Nanobody design against a Peribacillus HicB antitoxin

The target is a HicB family antitoxin from a type II toxin-antitoxin system of Peribacillus, possibly a single domain of the protein. The binder is a 121-residue nanobody, numbered sequentially and not by an antibody scheme. All structures and binding effects described here are computed, and none has been measured.

Target sequence: MPIYQFYALIEPRDDSFFVKFPDIESCFTEGTTLSEAVNLAEETLGVYLSFCEDERAEIPKASPLNQMEVIQGTSLVLVQVNTDHFKGRT

Starting nanobody: EVQLVESGGGLVQPGGSLRLSCAASGSISSIFAMAWYRQAPGKGRELVAGILYNGRTGYADSVKGRFTISRDNAKNTLYLQMNSLRPEDTAVYYCAFTALDRDDRKFKKYWGQGTLVTVSS

The two are predicted to dock like this:
């Protein structure tokens, strides 16, 4: 079963937390709490990668930590997903 | 190139309803997500509602309970039913599809040109 790990960047905002994946342009989300934002990021990443597998699309290459920029005021979180957990979620 | 065409915008009174449609022209395949965004004057573009290929939907908090996103997969057409409209819903509404580009096998976001919704008494 493919297990993927990508770093997510969490940007606090006035009333929310914005989350994006530097390696995956189309993969971002926003939650009203940190916990919600992280959960939504994991879900979005898993669904995206599961769809890539199903369609035999190119899977973005995950960058290692030493290639991530340090951005003041943000947090970097490693998100792990197992794409089998997202298949069949119609 | 794929083009998305929105329709259904217009002028409506507060409390009224509109239904937006978005249809793809050209060849498009393997659609991961379809979404409505909006942009009010002087503001950034914000997500309003989205629907994933597996049927899951999501809504911005400001529109939950008032707007309903739906789709017709056979026609690659996206809809937004907007009820109980408020002046703050005034914006240009854009549809977007995230779909596989067959040539480079990467997902790309395709945008419509937008349709104006004005909610005013």
């Amino acid at each position: 079963m493919p297990i993927y790990q990508f770093y997510a960047l969490i940007e606090p905002r006035d009333d929310s937390f914005f989350v994006k994946f530097p390696d995956i342009e189309s993969c971002f989300t926003e939650g009203t709490t940190l916990s919600e934002a992280v959960n939504l990021a994991e879900e979005t990443l898993g669904v995206y990668l599961s769809f890539c597998e199903d369609e035999r699309a190119e899977i973005p290459k995950a960058s290692p930590l030493n290639q991530m920029e340090v951005i003041q005021g943000t947090s970097l979180v490693l998100v792990q997903v197992n794409t089998d957990h997202f298949k069949g979620r119609t | 190139e794929v083009q998305l065409v929105e329709s259904g915008g217009g002028l409506v009174q507060p409390g009224g309803s509109l239904r937006l449609s978005c249809a793809a022209s050209g060849s498009i395949s393997s659609i991961f997500a379809m979404a409505w965004y909006r942009q009010a004057p002087g503001k950034g573009r914000e997500l309003v509602a989205g629907i994933l290929y597996n049927g899951r939907t999501g809504y911005a908090d400001s529109v939950k309970g008032r707007f309903t996103i739906s789709r017709d997969n056979a026609k690659n057409t996206l809809y937004l039913q907007m009820n109980s409209l408020r002046p703050e819903d005034t914006a240009v509404y854009y549809c977007a599809f995230t779909a596989l580009d067959r040539d480079d096998r990467k997902f790309k976001k395709y945008w419509g040109q937008g349709t104006l919704v004005t909610v005013s008494s």

The starting site centres on a target helix bearing E43, V47, Y48, F51 and E55, and on the following loop through E58. Binder F32 (CDR1), Y53 (CDR2) and F107 (CDR3) cover the helix's hydrophobic face. Around them, binder S30 hydrogen-bonds to target E55, binder R56 pairs with target E43, and binder R105 holds the loop's backbone. Each mutant is made from the current lead, initially this design, and compared with it.

1. The mutant combines I31G in CDR1 with N54K in CDR2, and predicted affinity falls. Binder I31 only grazes target F51 and binder N54 rests against target T90, yet with both replaced the nanobody has no reliable placement. Glycine may loosen CDR1, or lysine may sit badly near the target's basic C-terminus. The starting design stays.

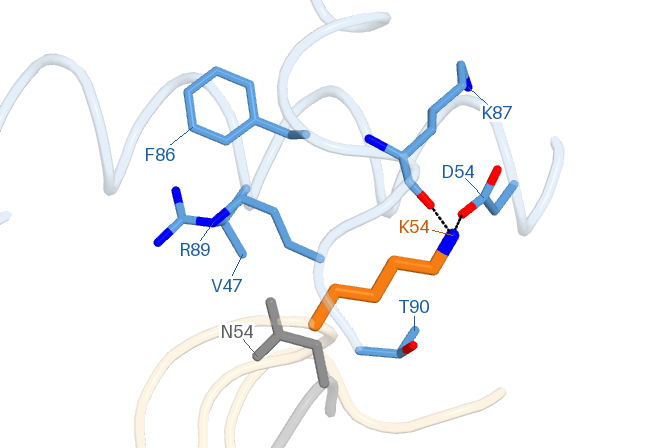
N54K near target V47, K87, R89 and T90, with the old side chain gray, the new one orange and target residues blue. Here and below, any dashes link polar atoms that lie close in one sampled model; a bond that most other predictions lack is treated as absent in the text.

2. L52Y, Y53S and R56N in CDR2, together with R105D in CDR3, leave predicted affinity essentially unchanged. Binder Y52 hydrogen-bonds to the backbone of target S26 and F28, a region the leucine does not reach. However, binder S53 keeps target F51 but loses V47, and binder N56 gives up the salt bridge to target E43. Binder D105 retains only the backbone bond to target E58, while binder R102 takes over bonding to target E55. Gains and losses may cancel, and nothing is carried forward.

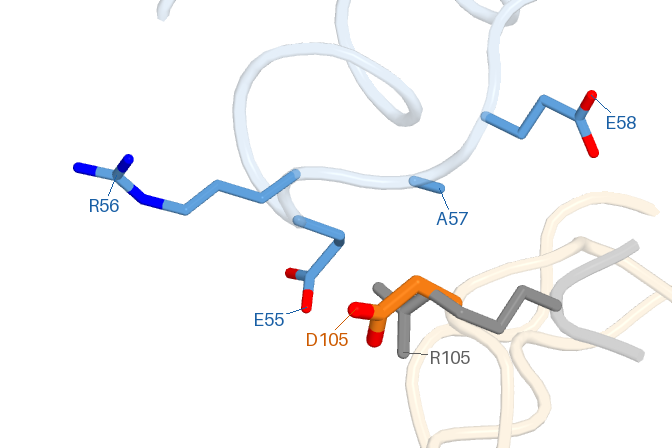
R105D beside target E55, R56, A57 and E58.

3. With T98M and R105G, both in CDR3, the modelled interface deteriorates. Binder T98 makes only light contact with target S26, whereas binder R105 hydrogen-bonds to the backbone of target E55, R56 and E58. The mutant cannot be placed with confidence. A flexible glycine at that anchor is a plausible cause, although the methionine may contribute. Neither is kept.

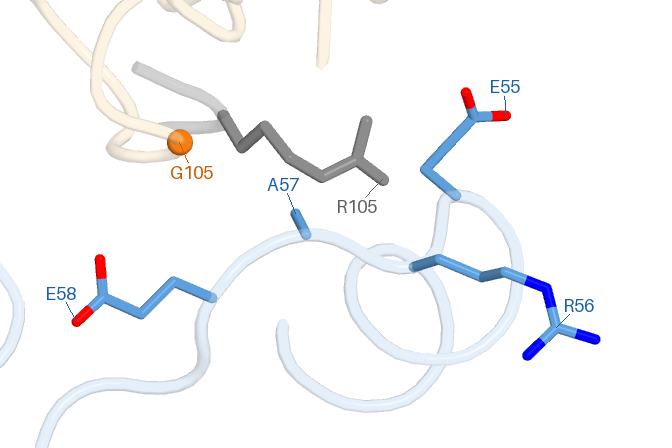
R105G at the target segment from E55 to E58.

4. Predicted affinity rises with the single CDR3 replacement F107L. The phenylalanine touches target Y48, F51, C52 and A57, and the leucine keeps only Y48 and F51. Lost contacts do not explain a gain, but a smaller, more flexible hydrophobic side chain may fit more comfortably against the two rings. This mutant becomes the current lead.

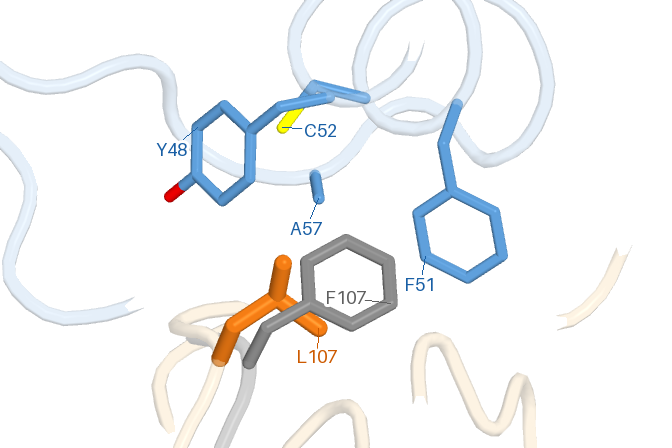
F107L among target Y48, F51, C52 and A57.

5. Y53W enlarges a CDR2 aromatic, and the modelled interface deteriorates. In the current lead, the tyrosine lies against target V47, F51 and T90; with tryptophan, no dependable binding mode emerges. The indole is probably too bulky for this spot on the helix, and Y53 stays.

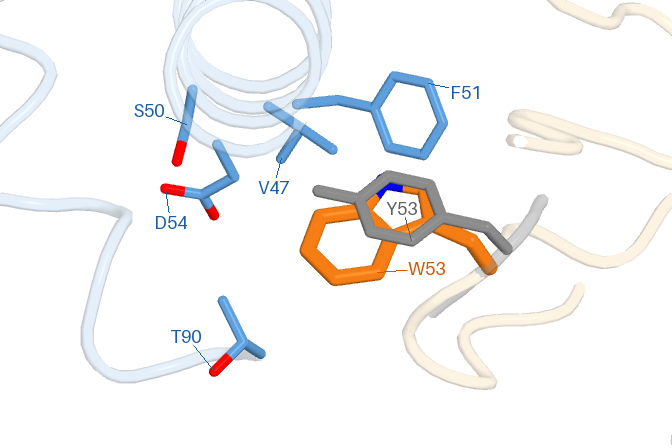
Y53W near target V47, F51 and T90.

6. G58N in CDR2 makes no appreciable difference to predicted affinity. Neither residue contacts the target consistently, so in this orientation the added amide has no partner. Binder N54 also loses touch with target T90, at no evident cost. The current lead is retained.

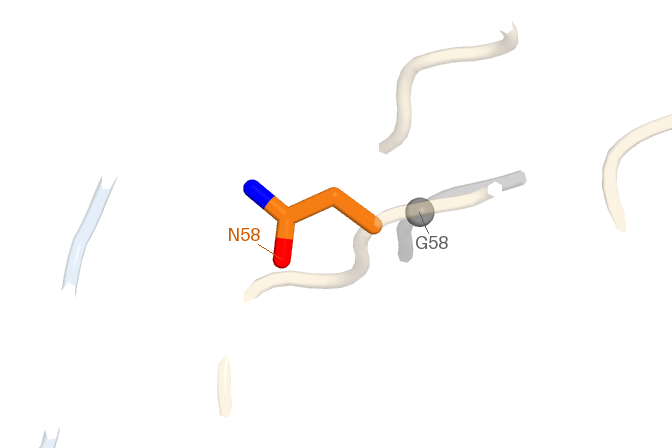
G58N, with no target residue close enough to be drawn.

7. This mutant carries L52Y in CDR2 and R105G, K106R and L107F in CDR3, and its predicted affinity falls. The replacements alter binder L52's slight contact with target V47, binder R105's hold on the loop, binder K106's salt bridge to target E58 and binder L107's fit against target Y48 and F51. The resulting placement is uncertain. R105G recurs from mutant 3, and L107F undoes the gain of mutant 4, so both are suspects. The set is dropped.

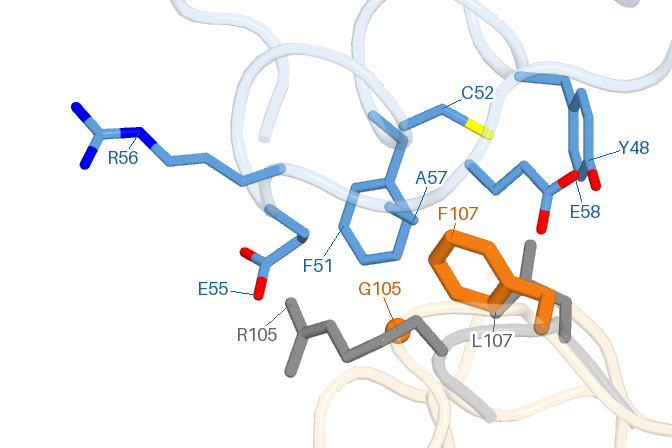
L107F and R105G near target Y48, F51 and E55 to E58.

8. The modelled interface improves when F32Y in CDR1 is paired with D103S in CDR3. Binder Y32 keeps target Y48 and F51 but loses V47, and position 103 has no lasting contact before or after. Binder R105 now also leans on target R56. These changes explain little, although removing a negative charge may suit so acidic a target. Both replacements enter the current lead, with the credit unresolved.

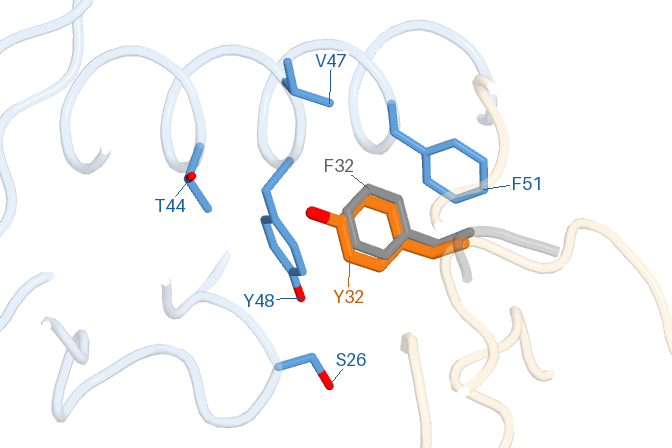
F32Y near target S26, V47, Y48 and F51.

9. For S30G, N54R, L100M and L107G, spread over all three CDRs, predicted affinity falls sharply. The glycines remove the side chains that bond to target E55 and cover target Y48 and F51. The other replacements alter binder L100's contact with target A57 and binder N54's faint one with target V47. No convincing arrangement of the complex remains. Stripping side chains from the helix contacts is a likely cause, though none is isolated, and the mutant is discarded.

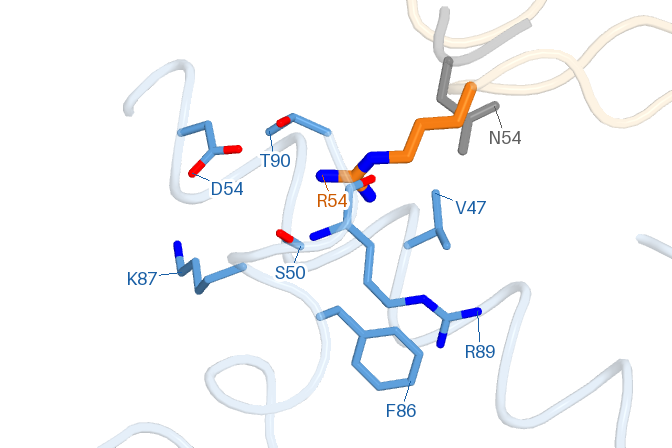
N54R near target V47, D54, R89 and T90.

10. S30P, Y53I, L100W and R105T, again across all three CDRs, make the modelled interface deteriorate markedly. Binder P30 touches target F51 and E55 but cannot donate serine's hydrogen bond. Binder I53 keeps only target F51, and binder W100 spreads from target A57 onto E55. Binder T105 preserves the backbone bond to target E58 while losing those to E55 and R56. New packing apparently fails to repay the lost hydrogen bonds around target E55, and the current lead stands.

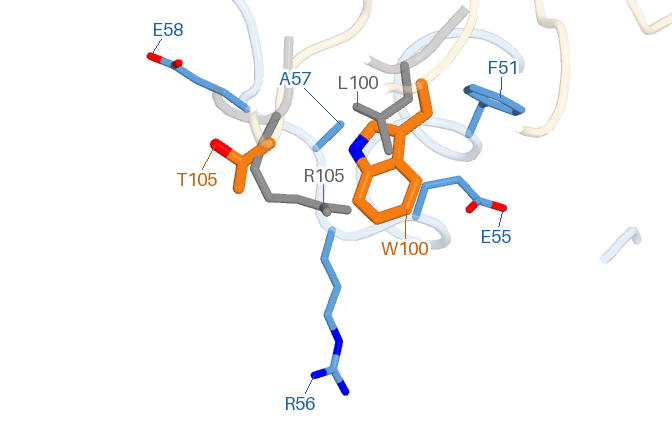
R105T and L100W near target F51 and E55 to E58.

11. The replacements are Y32F in CDR1, Y53I and G58N in CDR2, and T98F in CDR3; predicted affinity rises greatly. The nanobody shifts on the target. Binder F98 trades threonine's hydrogen bond to target S26 for packing across E25, S26 and F28. Binder F32 adds target S26, C27 and V47 to its contacts with Y48 and F51, while binder I53 retains F51. Binder N58, idle in mutant 6, now meets the target strand at F28, T29 and E30, and binder framework residue L47 reaches target F18. Covering strand and helix together probably drives the gain, but no one replacement can claim it. All four join the current lead.

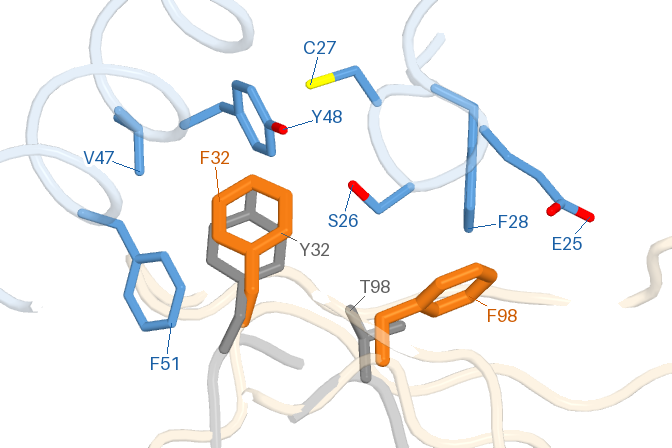
Y32F and T98F near target E25 to F28, V47, Y48 and F51.

12. With N54V alone, in CDR2, predicted affinity falls. Both side chains lie against target V47, so the contacts offer no explanation. Asparagine may support a turn in CDR2 that a beta-branched valine suits less well. N54 is kept.

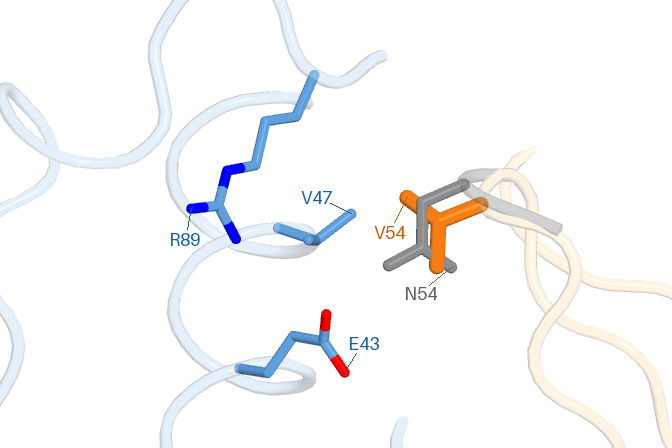
N54V near target E43, V47 and R89.

13. The modelled interface holds level after the CDR2 replacement L52I. Either isomer rests on target T44, which suggests that branching matters little here. Added contacts from binder R56 to target E43 and binder D61 to target D14 bring no clear benefit, and leucine stays.

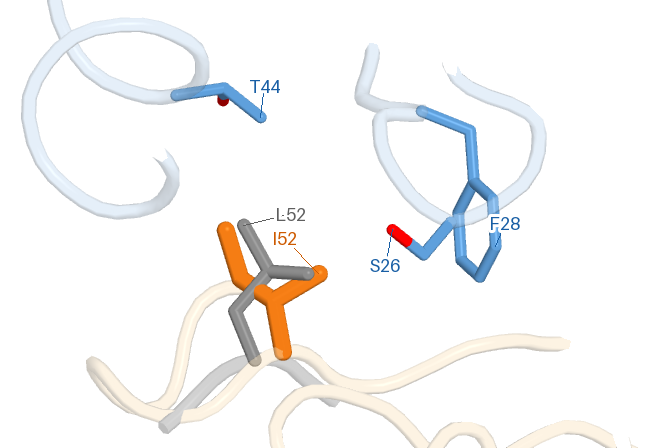
L52I near target S26, F28 and T44.

14. A33N puts an amide in CDR1, and the modelled interface improves. Alanine scarcely reaches target S26, whereas asparagine hydrogen-bonds to its backbone and lies against target F28, which binder N58 releases. The amide likely satisfies an available backbone group at the start of the target strand. This mutant is the new current lead.

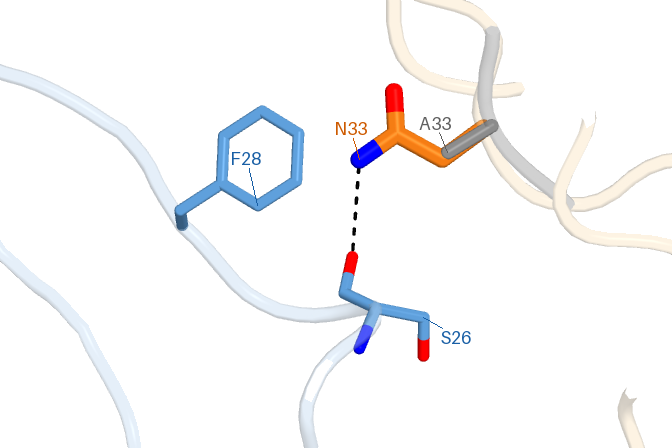
A33N beside target S26 and F28.

15. Combining I31D, A35R, R56K and F98Y across the three CDRs makes predicted affinity fall steeply. The nanobody adopts a different orientation. Binder R35, replacing an alanine that just reaches target F28, bonds to target E30's backbone and pairs with target E36. Binder K56 loses arginine's contacts with target L40 and E43 and only brushes N39. Binder D31 leaves the edge of target F51 for that of R89, and binder Y98 slides from target E25 and S26 toward T29. New charges at formerly nonpolar positions may displace the binder. None of these replacements is adopted.

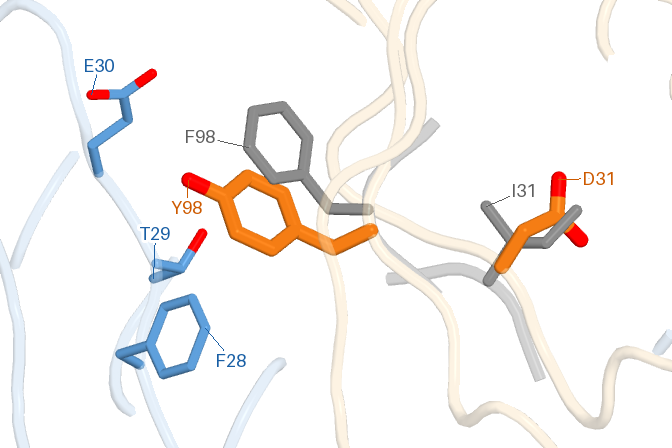
F98Y and I31D with target F28, T29 and E30, the old binder laid onto the new pose.

16. Predicted affinity falls with N33G in CDR1. Glycine loses both the hydrogen bond to target S26 and the contact with target F28, and binder N58's return to F28 does not compensate. Asparagine now outperforms both alanine and glycine, supporting a direct role for its side chain, and it is retained.

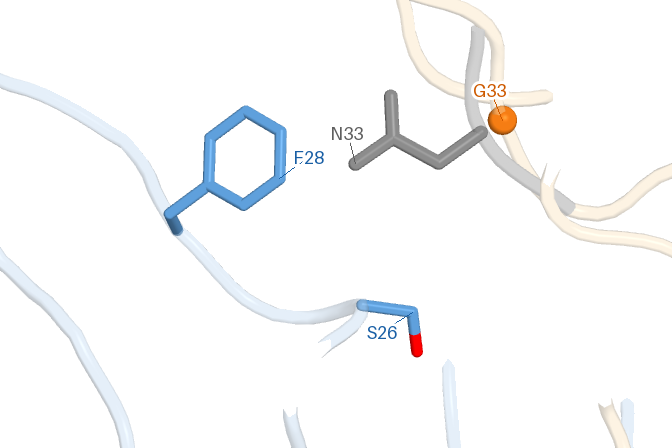
N33G beside target S26 and F28.

17. F98Y by itself, in CDR3, leaves predicted affinity about the same. Either ring covers target E25, S26 and F28, and the hydroxyl adds no evident bond. This suggests that the decline in mutant 15 owes more to its other replacements. The current lead keeps F98.

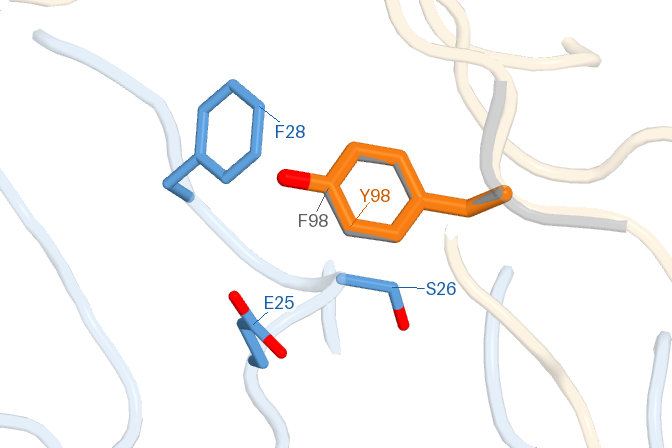
F98Y against target E25, S26 and F28.

The best design overall is mutant 14, with a confidently modelled interface and far higher predicted affinity than the start. It carries A33N, Y53I, G58N, T98F, D103S and F107L; position 32 has returned to phenylalanine.

Final nanobody: EVQLVESGGGLVQPGGSLRLSCAASGSISSIFNMAWYRQAPGKGRELVAGILINGRTNYADSVKGRFTISRDNAKNTLYLQMNSLRPEDTAVYYCAFFALDRSDRKLKKYWGQGTLVTVSS

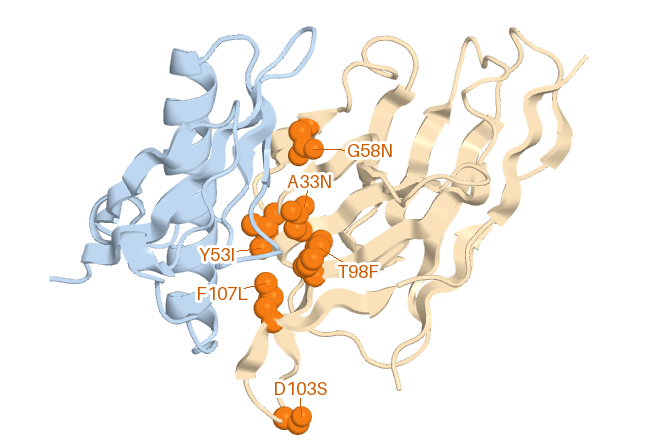
The whole final complex, with the target pale blue, the binder pale orange and side chains that differ from the start as orange spheres.

The predictions favor a binder that covers both the target's hydrophobic helix face and the neighbouring E25 to E30 segment. On the helix, target V47, Y48 and F51 suit an aromatic at binder position 32 and moderate hydrophobic bulk at 53 and 107, with leucine or isoleucine at 52 against target T44. On the neighbouring segment, the preferred partners are phenylalanine or tyrosine at binder 98 and asparagine at binder 33, bonded to target S26's backbone. Binder L47 extends the cover to target F18 and F28.

The acidic rim takes polar and basic partners in the final model. Binder S30 and R102 meet target E55, and binder R56, K64, K106 and K109 pair with target E43, E30, E58 and E25, respectively. Binder R105 holds the target loop's backbone. These contacts look worth preserving, though none is tested by a single replacement.

The clearest choices to avoid are binder W53, V54 and G33, each predicted to weaken binding on its own, and leucine is favored over phenylalanine at 107. Evidence from combined replacements also argues, less firmly, against glycine at binder 30, 105 or 107 and against new charges at 31, 35 or 54.